Nanobody substitutions against a Paraclostridium protein

The starting design is a nanobody that lays its CDR loops and part of its framework across a helix and neighbouring loops and strands of the target, a Paraclostridium endonuclease/exonuclease/phosphatase family protein.

Target: TDGVYLRSKKEQRGFIHTQFFINNKVVNIINTHLGLNEEERKIQIEEIYSYVNDLRGKIIICGDFNQTNIKIKDYYDLSILFSCENIETFQPSKSRIDYIFMSKNLRPSRYKVEFINLSDHYPVIGEFII

Starting design: QVQLQESGGGLVQPGGSLRLSCAASGSISSDNVMGWYRQTPGNQRELVATIFSDGSTLYADSLKGRFTISRENAENTVYLQMNSLKPEDTAIYYCKYIDMSSVTFTEFYWGQGTQVTVSS

Backbone model:
């Protein structure tokens, strides 16, 4: 598309880093699926945080964090901005364990959870202004 | 640690206007989001508009063009100008403050709400 170019796609331990050029701006997407053990999740989040601290441009961190109440320093949780923090994303436990976080230099335009019964997770959609 | 004082609600005729205000006091962070949300009986609160410390804004799609959010950072006050009001805008409007700078216990705060009623 005009102004959107895939720059790289890198598979790291426990996450995928995809980088785009959009309107001459660098946009980084970190997609993760954290482990089921709490101690392992803490280590994984620390690894992601360390990794993104070395990145430039706009940063989105998203995926299945397998835990409620996840916070990432310096990143905005889209569900809180849209007052959707009590809307479940995982049906079996009726909990929100799927997140979209954005760096401070991004602004969202939309957030929603799609109630589609094709999985035990509901899709989470975020839209951003680039 | 943050207190919100809302004002400006009331009864108005369809097509009328109201201006809501919300003043935040207490331990105000340098990186925060303030905004307005509304709720009708039996429903969850929904976003109306938010404004970041840098002045950038976010509006619910259905309300863009009729409502305007603005901010006075020196007084930590946000305003919602509501024009061309319709009966479906009747709701309790809540101010929300979101602390975006901290790992503290207090991530966001709600006001007590102010009733807006649009009726002839």
């Amino acid at each position: 598309t005009d102004g959107v170019y895939l720059r790289s796609k890198k598979e790291q331990r426990g996450f995928i880093h995809t980088q785009f050029f959009i309107n001459n701006k660098v946009v980084n997407i970190i997609n993760t699926h954290l482990g089921l053990n709490e101690e392992e999740r803490k280590i994984q989040i620390e690894e992601i945080y360390s990794y993104v601290n070395d990145l430039r441009g706009k940063i989105i961190i998203c995926g299945d964090f397998n835990q409620t109440n996840i916070k990432i320093k310096d990143y905005y949780d889209l569900s809180i901005l849209f007052s959707c923090e009590n809307i479940e994303t995982f049906q079996p436990s009726k909990s929100r364990i799927d997140y979209i976080f954005m760096s401070k230099n991004l602004r969202p335009s939309r957030y929603k959870v799609e109630f589609i019964n094709l999985s035990d997770h509901y899709p989470v959609i975020g839209e951003f202004i680039i | 640690q943050v207190q919100l004082q809302e004002s400006g609600g009331g009864l108005v005729q369809p097509g009328g206007s109201l201006r809501l205000s919300c003043a935040a006091s207490g331990s105000i962070s340098s990186d925060n989001v303030m905004g307005w949300y509304r709720q009708t009986p039996g429903n969850q609160r929904e976003l109306v508009a938010t404004i970041f410390s840098d002045g950038s804004t976010l509006y619910a799609d259905s309300l863009k063009g009729r409502f305007t959010i603005s901010r006075e950072n020196a007084e930590n006050t946000v305003y919602l100008q509501m024009n061309s009001l319709k009966p479906e805008d009747t709701a309790i409007y809540y101010c929300k403050y979101i602390d975006m700078s901290s790992v503290t216990f207090t991530e966001f705060y709600w006001g007590q709400g102010t009733q807006v009623t649009v009726s002839s």

Hydrophobic binder residues cover target Y76, I80, L81 and F82, while salt bridges reach target E85, K104 and R107. Numbering is sequential along each chain. Every structure and effect on binding here comes from computation, not experiment. Each step modifies the parent, the best design so far.

1. Q: Binder D31 bonds with target Y76 and K104, binder D54 and S56 engage target R107, and binder E107 has no steady partner. What follows from D to N at position 31, D to Y at 54, S to Q at 56 and E to M at 107? A: The variant ranks lower and is dropped. The new residues at 54 and 56 hydrogen-bond to target backbone, probably poor compensation for losing salt bridges to target K104 and R107.

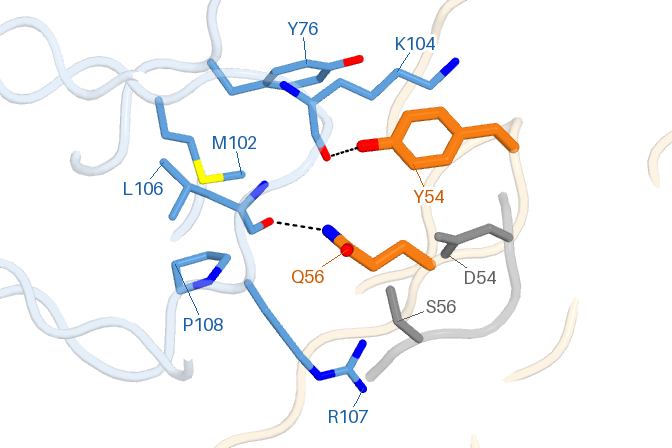
S to Q at 56 and D to Y at 54 (old gray, new orange), near target K104, L106 and R107 (blue). Dashes in these pictures mark polar contacts in a single prediction; a bond that most other predictions lack is treated as absent in the text.

2. Q: Binder S56 hydrogen-bonds to target R107, and binder M100 touches target Y76. What about S to G at position 56 and M to W at 100? A: This ranks higher and becomes the parent. Glycine gives up the hydrogen bond, but tryptophan covers target Y76, D77 and I80, its backbone bonding to target K71. The broader contact may outweigh the loss.

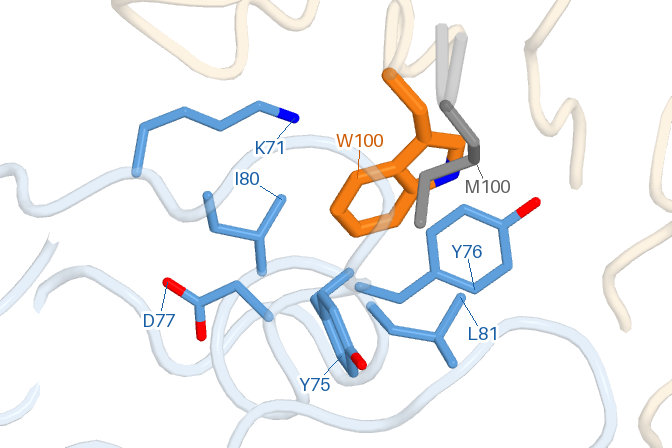
M to W at 100, near target K71, Y76, D77 and I80.

3. Q: Binder D31 bonds with target Y76 and K104, and binder F108 rests against target I80 and E85. How do D to W at position 31 and F to Y at 108 fare? A: Together they rank higher, and both are kept. Tryptophan spreads over target D74, Y75, Y76 and K104, still hydrogen-bonding to Y76, while tyrosine adds a hydrogen bond to target E85. Either gain could offset the lost salt bridge.

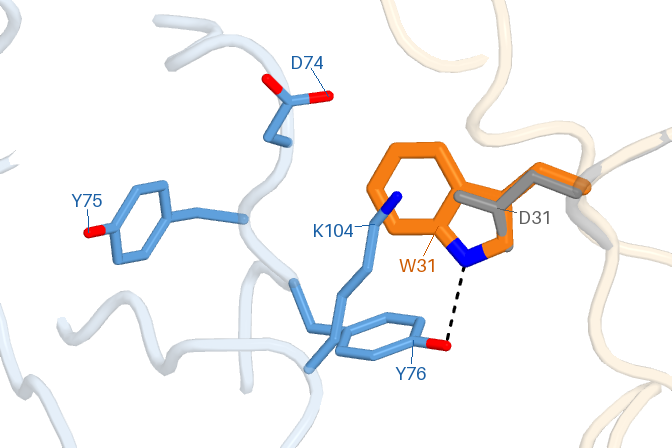
D to W at 31, near target D74, Y75, Y76 and K104.

4. Q: Binder G56 and T104 graze target R107 and K71 respectively, binder W100 spans target K71, Y76, D77, I80 and L81, and binder V103 touches target K73. What comes of G to D at position 56, W to M at 100, V to D at 103 and T to Y at 104? A: The set ranks higher and is the new parent. The aspartates form salt bridges with target R107 and K73, plausibly repaying methionine's smaller footprint, though no substitution is isolated.

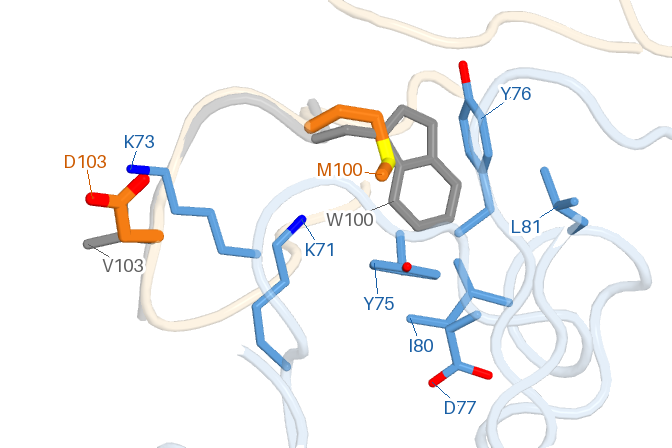
W to M at 100 and V to D at 103, near target K73 and Y76.

5. Q: Binder K96 bonds to target E85 and the I80 backbone, and binder Y108 touches both residues. What happens with K to H at position 96 and Y to H at 108? A: The pair ranks far lower, so the parent stays. No reliable placement emerges. Histidine, shorter and mostly neutral, probably cannot replace lysine's salt bridge.

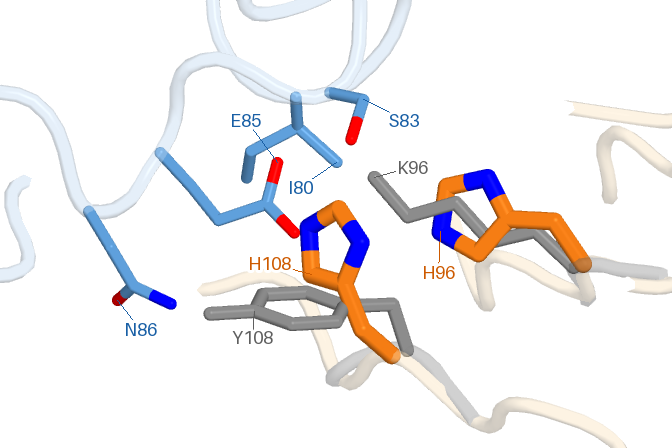
K to H at 96 and Y to H at 108, laid onto the parent's pose near target I80 and E85.

6. Q: Binder D54 pairs with target R107, and binder Y108 lies against target I80 and E85. What about D to S at position 54 and Y to D at 108? A: This ranks far lower and is discarded. Its pose is uncertain, but it removes a charge partner and may bring an acid beside target E85.

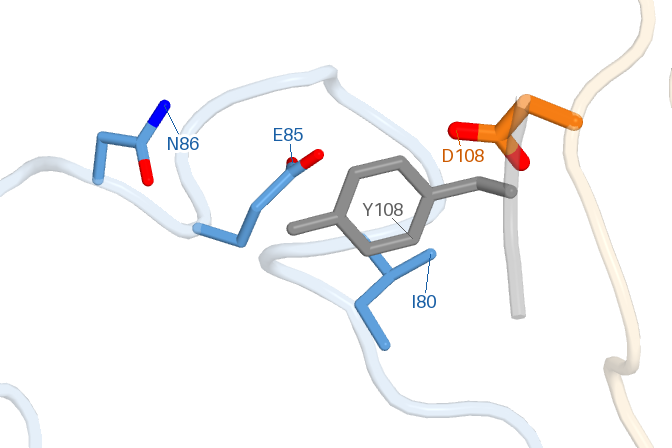
Y to D at 108, near target I80, E85 and N86.

7. Q: Binder F52 contacts target Y76, L81, M102 and R107, while binder F105 grazes target K71. How do F to N at position 52 and F to Y at 105 fare? A: They rank far lower, and neither is kept. Asparagine only hydrogen-bonds to target Y76, and binder W31 loses target D74 and Y76. Removing the ring seems to unsettle neighbouring contacts.

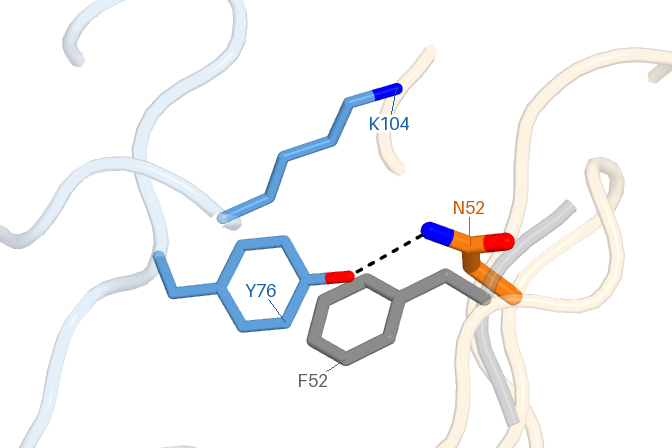
F to N at 52, with the parent laid onto the new pose, near target Y76 and K104.

8. Q: From those same parent contacts, what follows from F to L at position 52 with F to Y at 105? A: The result ranks lower, leaving the parent in place. Leucine retains target Y76 and L81 but misses M102 and R107. Only position 52 differs from step 7, so the milder loss suggests that hydrophobic contact matters there.

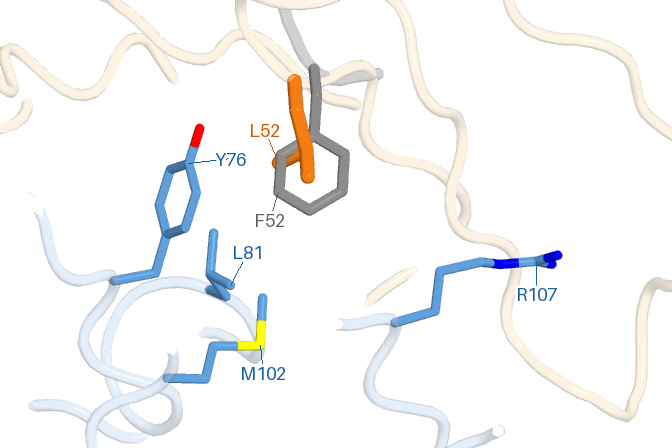
F to L at 52, near target Y76, L81, M102 and R107.

9. Q: Binder F52 and D56 both meet target R107, binder Y104 grazes target K71, and binder Y108 covers target I80 and E85. What about F to D at position 52, D to P at 56, Y to R at 104 and Y to K at 108? A: Ranking far lower, the set is dropped. Lysine preserves tyrosine's contacts, but aspartate only hydrogen-bonds to target Y76 and proline has no steady partner. Lost packing and charge pairing in CDR2 are likely causes.

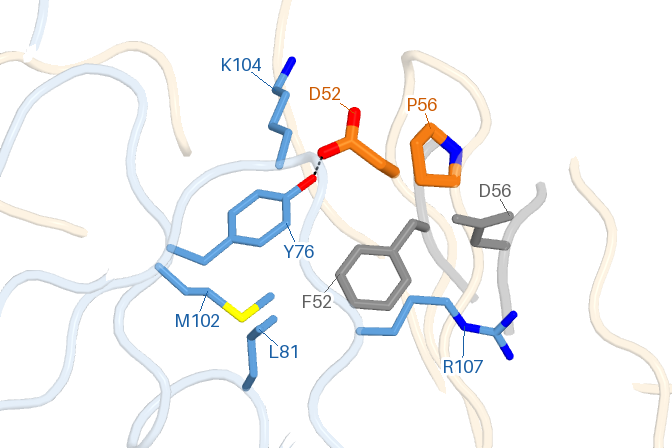
F to D at 52 and D to P at 56, near target Y76, L81 and R107.

10. Q: Binder F52, I98 and Y108 together cover target I80 and L81, and binder F105 skims target K71. What comes of F to W at position 52, I to F at 98, F to P at 105 and Y to K at 108? A: The variant ranks far lower and is set aside. Larger rings might crowd the target helix, but without a dependable pose, contacts cannot explain the result.

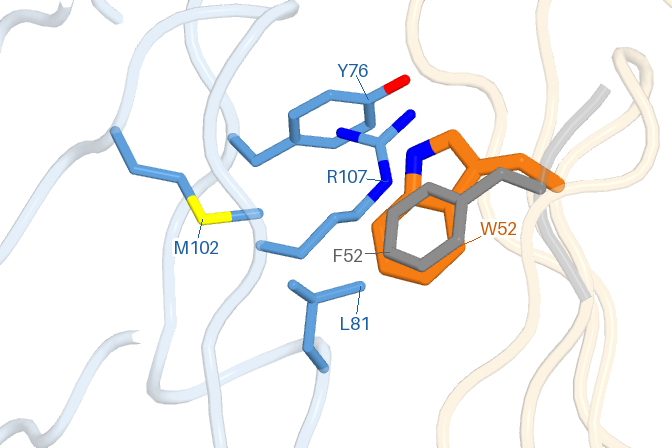
F to W at 52, laid onto the parent's pose near target Y76, L81 and M102.

11. Q: Binder D56 and D103 pair with target R107 and K73, binder M100 touches target Y76, and binder S102 grazes target K71. What about D to S at position 56, M to F at 100, S to N at 102 and D to P at 103? A: The ranking is essentially unchanged, and the parent stays. Both salt bridges go, perhaps balanced by hydrogen bonds to target R107, K71 and E85 and phenylalanine's contact with target L81.

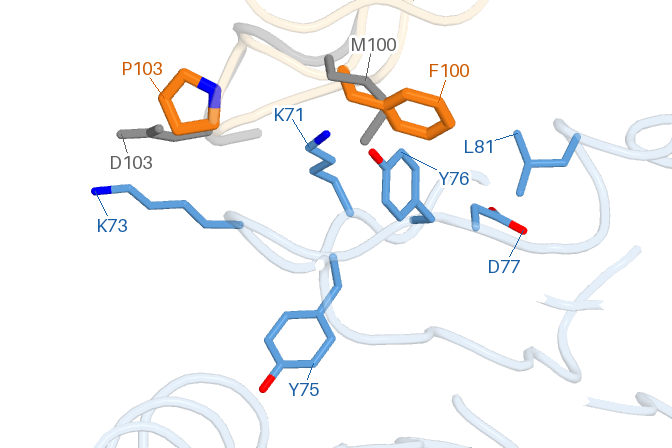
M to F at 100 and D to P at 103, near target K71, K73, Y76 and L81.

12. Q: Binder D56 and D103 form salt bridges with target R107 and K73. What does D to N at both positions do? A: It ranks far lower and is not kept. The pose shifts: binder N56 meets target K104, binder N103 bonds to target E46 and the K73 backbone, and binder W31 leaves target Y76. The charges probably help position the binder, although step 11 suggests other contacts can compensate.

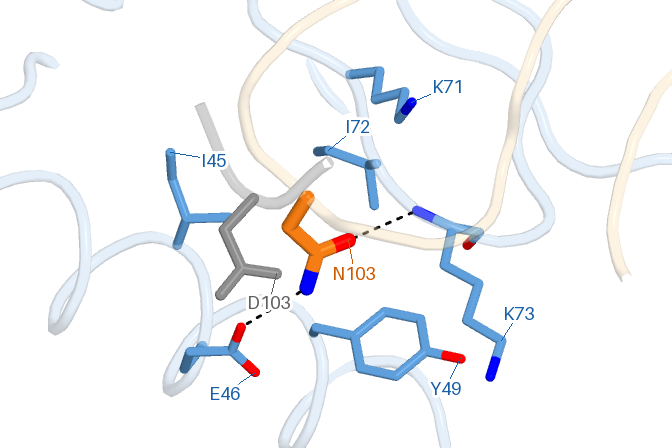
D to N at 103, with the parent laid onto the new pose, near target E46 and K73.

13. Q: Binder Y104 skims target K71, and binder Y108 rests on target I80 and E85. How do Y to F at position 104 and Y to N at 108 fare? A: They rank far lower, so the parent stands. Phenylalanine remains peripheral, asparagine hardly reaches target I80, and binder W31 and V33 lose packing against target Y76. The missing ring at 108 is the likelier cause.

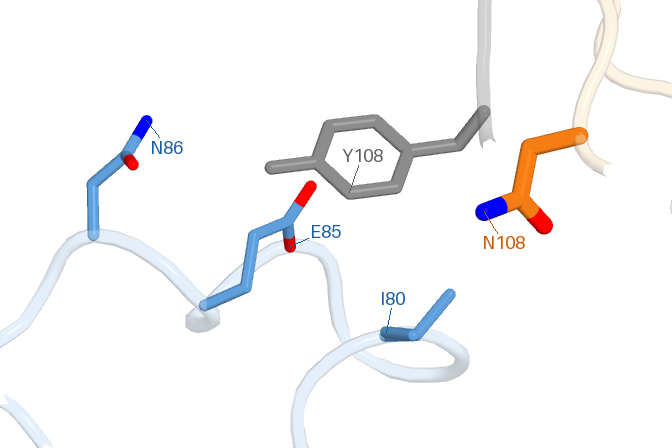
Y to N at 108, near target I80, E85 and N86.

14. Q: Binder L58 touches target F82 and P108, binder D103 pairs with target K73, binder Y104 grazes target K71, and binder Y108 covers target I80 and E85. What follows from L to F at position 58, D to R at 103, Y to W at 104 and Y to L at 108? A: The combination ranks far lower and is discarded. No trustworthy pose shows why, though arginine could repel target K73.

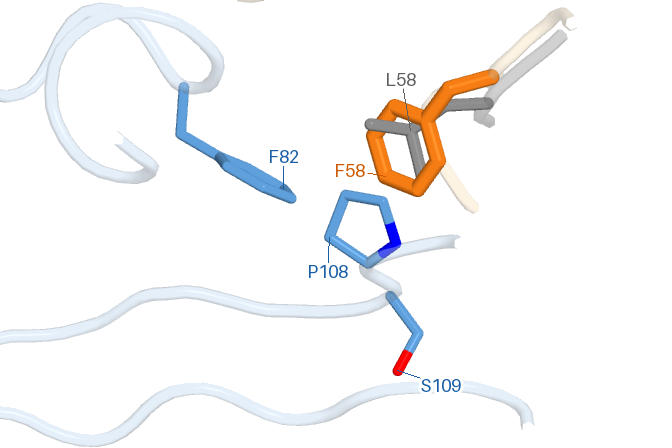
L to F at 58, near target F82, P108 and S109.

15. Q: Binder W31 contacts target D74, Y76 and K104, and binder S102 skims target K71. What about W to F at position 31 and S to E at 102? A: This ranks far lower and is dropped. Phenylalanine finds no steady contact, glutamate pairs with target K104, and binder D103 loses target K73. The smaller ring, a redirected CDR3 or both may be responsible.

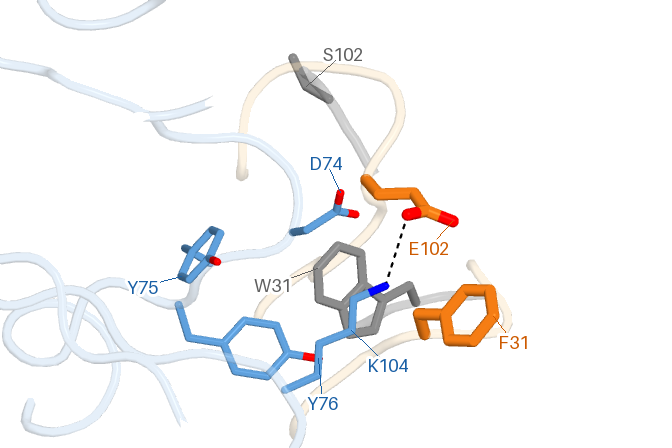
W to F at 31 and S to E at 102, with target D74, Y76 and K104.

The best design comes from step 4 and ranks far higher than the start, with a confidently predicted interface. It carries W31, D56, D103, Y104 and Y108, with M100 restored.

Final design: QVQLQESGGGLVQPGGSLRLSCAASGSISSWNVMGWYRQTPGNQRELVATIFSDGDTLYADSLKGRFTISRENAENTVYLQMNSLKPEDTAIYYCKYIDMSSDYFTEYYWGQGTQVTVSS

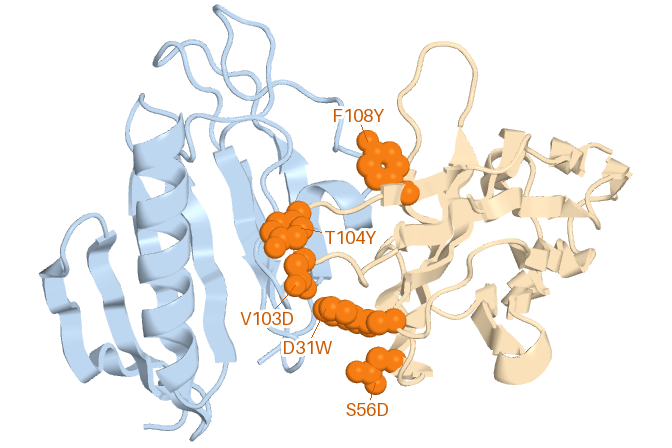
The final complex, with target pale blue, binder pale orange and side chains changed from the start as orange spheres.

The predictions favor a hydrophobic centre over target Y76, I80 and L81, with tryptophan at binder position 31, phenylalanine at 52 and an aromatic ring at 108. Binder Y37, L47, L58 and I98 complete the cover of the helix. Around it they favor complementary charges: acids at binder 54 and 56 for target R107, an acid at 103 for target K73, and lysine at 96 for target E85. They disfavor small polar replacements at 52 or 108 and removing salt bridges without compensating contacts. Because substitutions come in groups, most of these preferences remain inferences.